# Changing a minibinder against an unannotated Actinomycetes protein

The target was an unannotated protein from Actinomycetes, possibly a single domain of it.

Target sequence: MPFLRKSSCPSIVNTCSIAATVGLPSRAVYSASKGAVMSLTLAMAADAVKEKIRVNCVNPGTADTPWIGRLLAQASDPAAERESLQARQPMGRLVSPEEVASAIIYLANPAQGSTTGTVLAVDGGMHGLRLPR

Starting binder: QNTFQRIMSVARAVRADGRERELRFRDDDGIELRGVYSPSEDPNVVIARVYDENGNEIMLQIITFPDADQ

All structures and outcomes here were computed, and none was measured in an experiment.

## Strand 4 and the loop beyond it

The first step, I62L in the binder's strand 4, was predicted to be deleterious relative to the starting design, which served as the baseline. Both residues formed a backbone hydrogen bond with target V13, but leucine lost isoleucine's contact with target I104. Side-chain shape therefore seemed to matter, even between isomers.

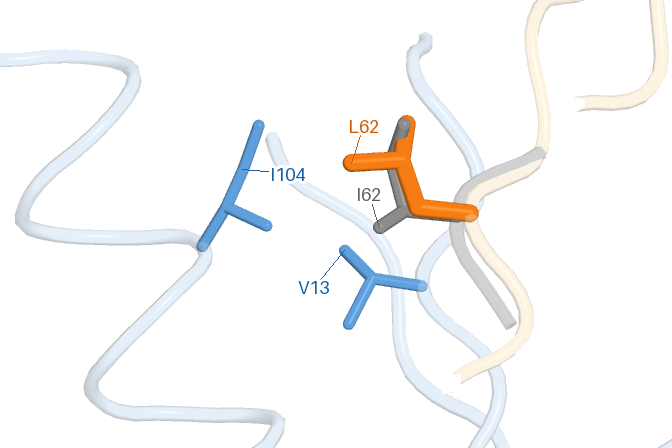
Binder change I62L near target V13 and I104, with the old side chain gray, the new one orange and target residues blue. These views use one predicted model apiece and draw its polar contacts as dashes; the text goes by what most predictions agree on, which may be fewer bonds.

M59E, on the same strand, was predicted to be strongly deleterious. Methionine had rested against target N14, V37 and L40, whereas the glutamate variant could not be placed reliably on the target. A charge was probably costly on this largely nonpolar patch.

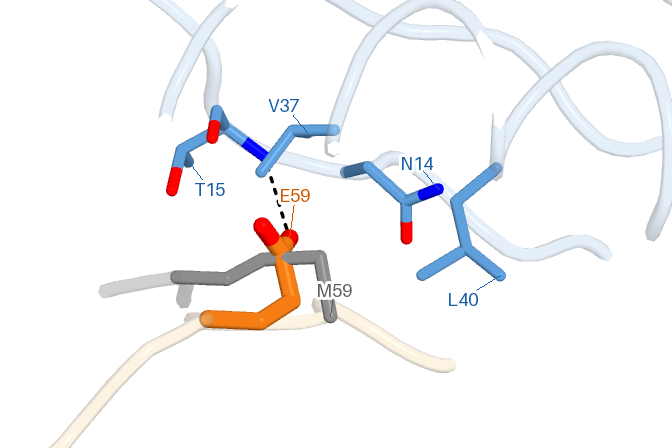
Binder change M59E with target N14, T15, V37 and L40.

With L60H, one position along, the design was predicted to bind worse. Histidine still touched target T15 and paired with its backbone, but a second hydrogen bond from the binder's backbone to T15 disappeared. The ring may have disturbed the local strand geometry.

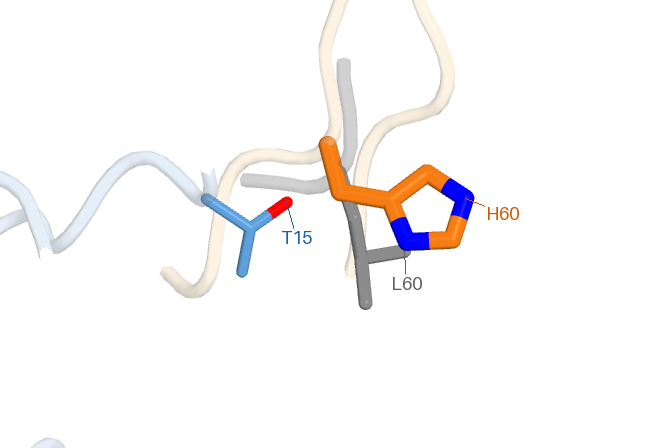
Binder change L60H beside target T15.

P66V, in the loop after strand 4, was inferior by the score. Proline had lain against target S8, C9 and P10. Valine, which has the backbone NH that proline lacks, instead hydrogen-bonded to the backbone of target C9 and touched target P110. These gains apparently did not repay the lost packing.

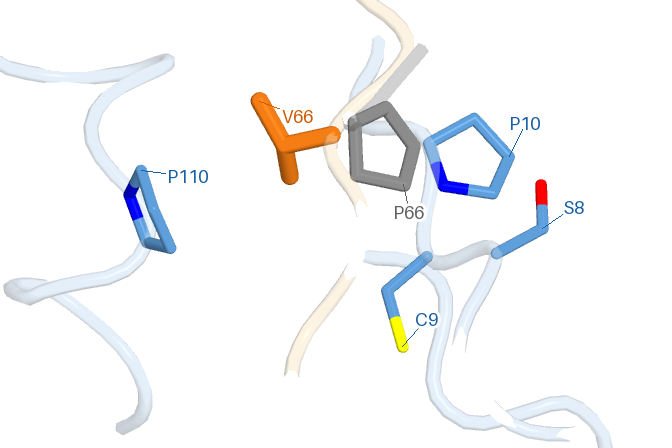
Binder change P66V with target S8, C9, P10 and P110.

The adjacent loop change D67K was predicted to be neutral. Aspartate had only grazed target R5, and lysine found no lasting partner, which may explain why reversing the charge mattered so little. The starting design remained the baseline.

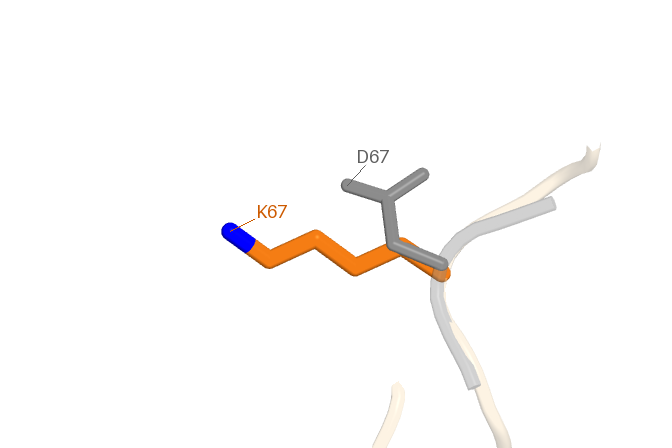
Binder change D67K, with no target residue near enough to draw.

## Helix 1 and the strand 4 side chains

R6Q, in the binder's helix 1, was predicted to be beneficial and was carried into the baseline. Neither residue held a contact with the target, although binder Q61 now touched target I12. Any benefit was presumably indirect, since the contacts at position 6 did not explain it.

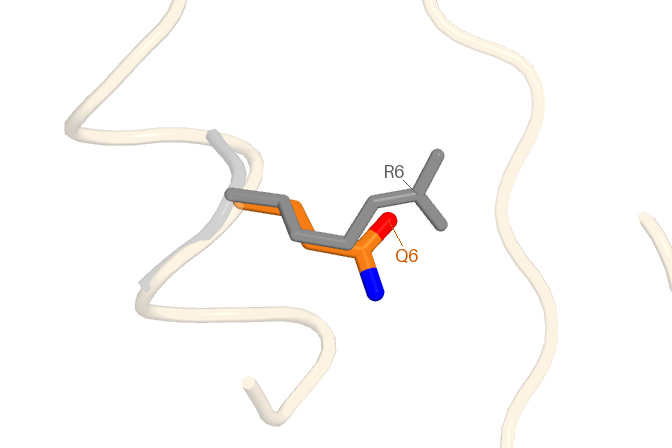
Binder change R6Q, with no target residue within drawing range.

On that baseline, R12E in the same helix was predicted to bind much worse. Arginine had merely brushed target P10 and I53, and glutamate made no persistent contact. Elsewhere, binder N2, I7 and Q61 lost their packing against target D47, M44 and I12, respectively. The charge reversal may have shifted the helix, which would let a peripheral residue have a large effect.

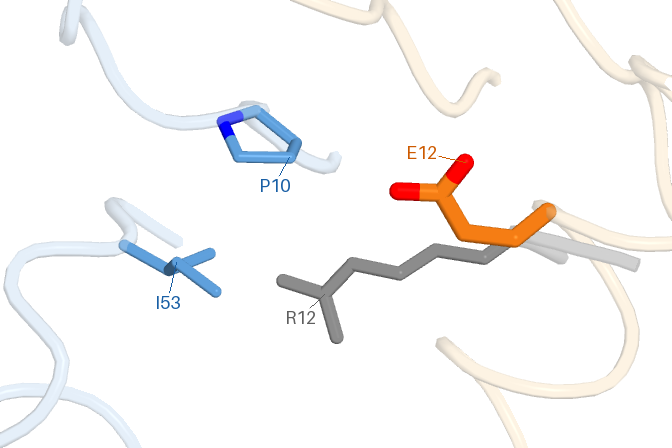
Binder change R12E near target P10 and I53.

The strand 4 change Q61E was far inferior by the score. Glutamine had touched target I12 and hydrogen-bonded to target N14, while glutamate only leaned on N14. Binder N2 also parted from target D47, and binder F4 from target E51. Glutamate has nearly glutamine's shape, so the added charge or the missing amide donor was the likely cause.

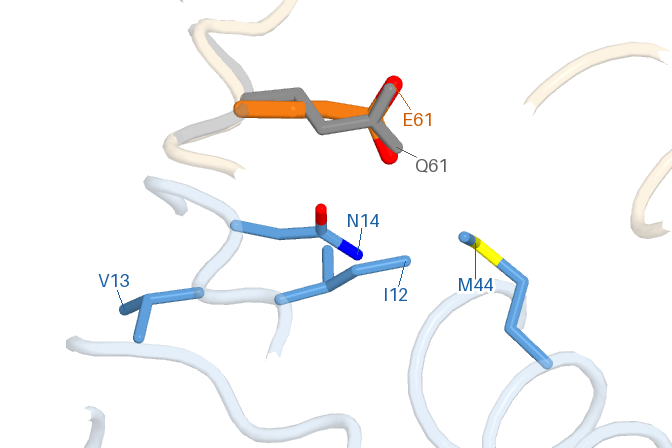
Binder change Q61E among target I12, V13, N14 and M44.

M59D was predicted to be deleterious. Aspartate still touched target N14 and V37 and added a hydrogen bond to the backbone of target T15, but did not reach target L40. Binder F4, L60 and Q61 also lost packing against target E51, T15 and I12, respectively. The new bond may have softened the penalty seen with glutamate, without making up for methionine's nonpolar bulk.

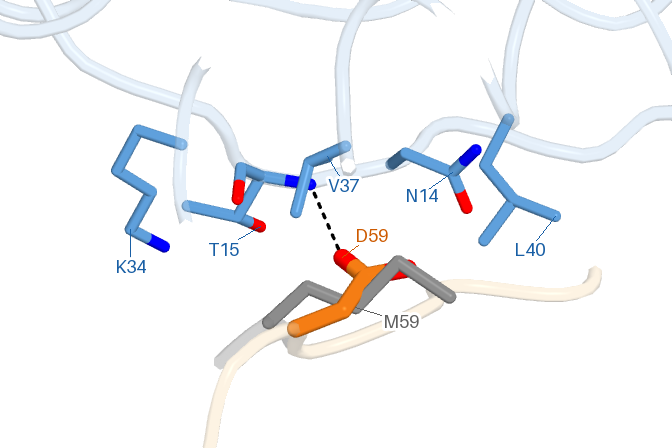
Binder change M59D with target N14, T15, K34, V37 and L40.

In helix 1, F4Y gave a design predicted to bind worse. Both rings contacted target D47, A48, E51 and I53, but tyrosine gained a hydrogen bond to E51 and lost touch with target I12. Accommodating the hydroxyl may have drawn the ring away from a more useful hydrophobic contact.

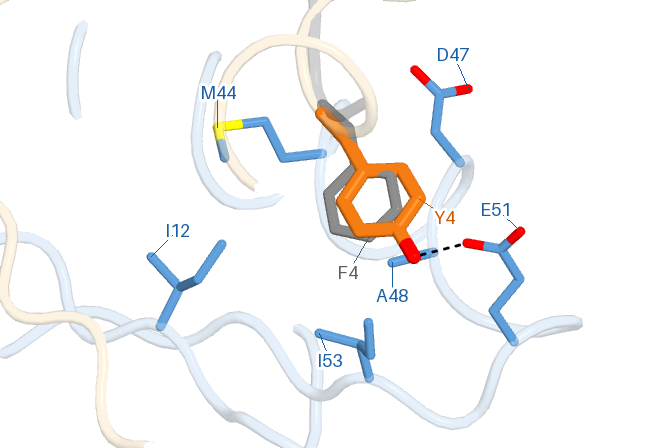
Binder change F4Y among target I12, M44, D47, A48, E51 and I53.

## Along the paired strand and out to the loops

I62L, now tried on the baseline containing R6Q, was predicted to be strongly deleterious. Once more the backbone bond to target V13 survived while the contact with target I104 vanished, and this time binder M8 also separated from target I53. The repeat suggested that isoleucine, which branches closer to the backbone, fitted this site better.

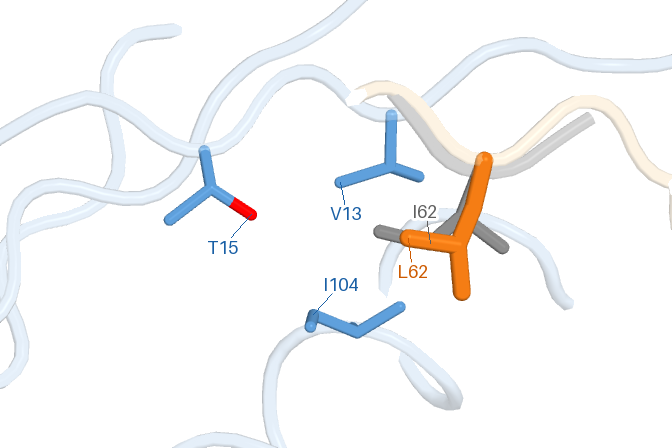
Binder change I62L with target V13, T15 and I104.

The next step, I58Y in strand 4, was superior by the score and joined R6Q in the baseline. In the preceding baseline, isoleucine had touched target S33 and V37 and hydrogen-bonded through its backbone to target K34. Tyrosine kept the K34 bond and the V37 contact but left S33. With no new partner, the contacts did not account for the gain.

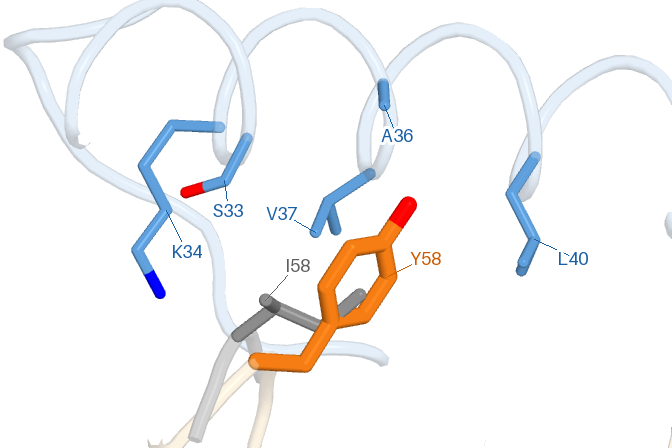
Binder change I58Y with target S33, K34, A36, V37 and L40.

With M59Q, the design was predicted to bind much worse. Methionine had again covered target N14, V37 and L40, but no dependable binding arrangement emerged with glutamine. Because glutamine is uncharged, charge alone could not explain the results here. All three replacements were polar, pointing to a preference for a hydrophobic side chain.

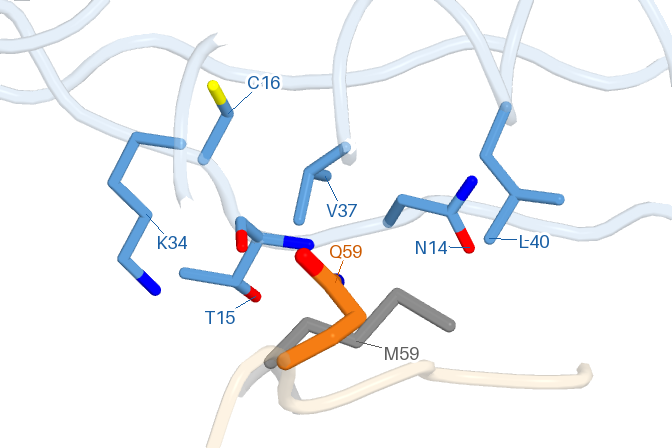
Binder change M59Q with target N14, T15, C16, K34, V37 and L40.

The loop change P66W was predicted to be beneficial, making the baseline R6Q+I58Y+P66W. Tryptophan exchanged proline's packing on target S8, C9 and P10 for a backbone hydrogen bond with C9 and contacts with target I105, A108 and P110. Binder T64 gained a hydrogen bond to target S11, and binder D67 met target K6, although binder M8 and M59 lost target P10 and L40, respectively.

Valine had also made the C9 bond and touched P110 on the target, yet had been inferior on an earlier baseline. Tryptophan's advantage therefore plausibly came from its large ring reaching the helical target residues I105 and A108.

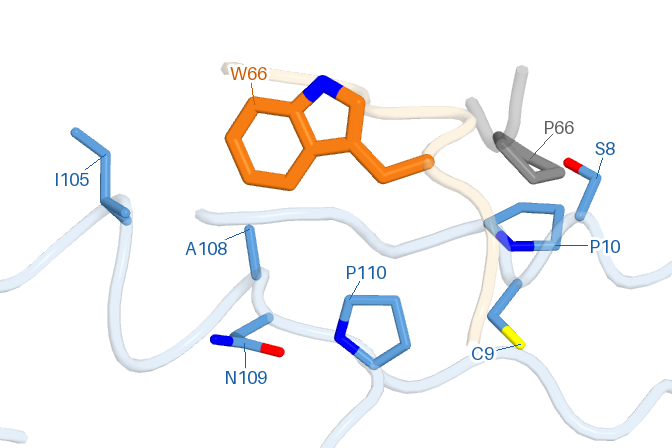
Binder change P66W with target S8, C9, P10, I105, A108, N109 and P110.

D28P, in another binder loop, was predicted to be neutral and was not kept. Neither residue engaged the target consistently, and the loop seemed to tolerate both the lost charge and a stiffer backbone.

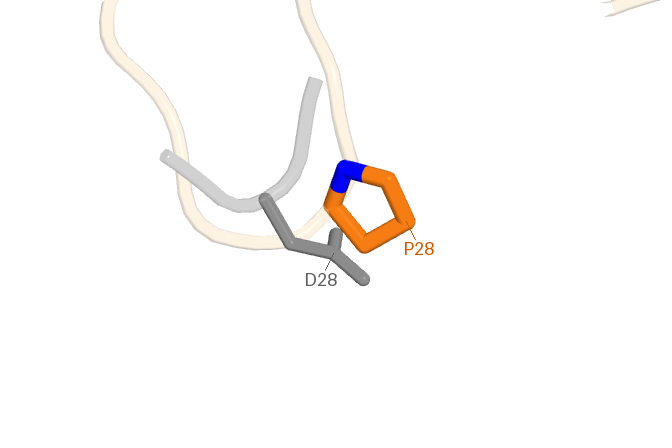
Binder change D28P, with no target residue close enough to show.

Back on strand 4, I62T was far inferior by the score. Threonine retained the backbone bond with target V13 and the contact with target I104, while binder M8 and M59 regained target P10 and L40. However, binder L60 and T64 each lost a hydrogen bond, to target T15 and S11 respectively, and binder Q61 left target I12. Threonine branches like isoleucine but is smaller and polar. Together with the leucine results, this suggested that the site needed both shape and hydrophobic bulk.

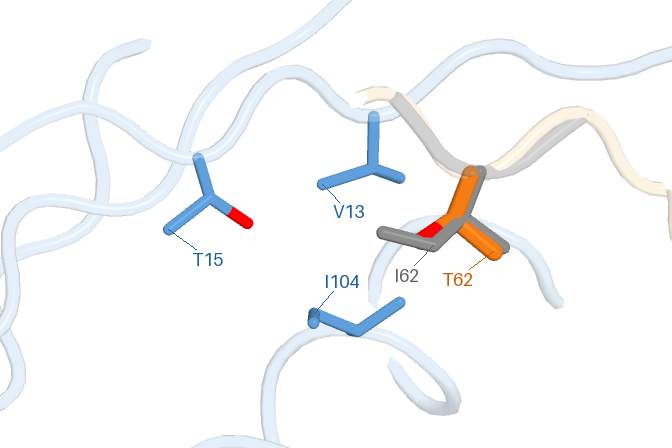
Binder change I62T beside target V13, T15 and I104.

## The whole interface

The best design was R6Q+I58Y+P66W. It was predicted to bind far better than the starting design, and its interface was modelled with confidence.

Final binder: QNTFQQIMSVARAVRADGRERELRFRDDDGIELRGVYSPSEDPNVVIARVYDENGNEYMLQIITFWDADQ

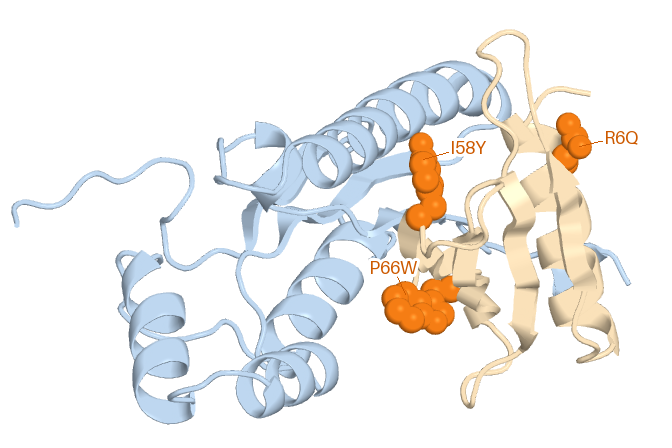
The final complex, with the target pale blue, the binder pale orange and the side chains changed by R6Q+I58Y+P66W as orange spheres.

The predictions favored a binder that paired its backbone at positions 60, 62, 64 and 66 with target T15, V13, S11 and C9. Along that stretch they preferred tyrosine at 58, hydrophobic methionine at 59 against target V37, leucine at 60, a neutral amide at 61 for target N14, isoleucine at 62 against target I104, and a large aromatic ring at 66 reaching target I105 and A108. In helix 1 they favored phenylalanine at 4, seated against target I12 and I53, and glutamine at 6, for unclear reasons. Binder I7, M8, I63 and F65 supplied further nonpolar contacts but were never varied.

The predictions argued against polar residues at binder position 59, glutamate at 12 or 61, histidine at 60, and leucine or threonine at 62. They also disfavored giving up nonpolar packing for a new hydrogen bond, as in F4Y, M59D and P66V, unless substantial packing was gained in its place.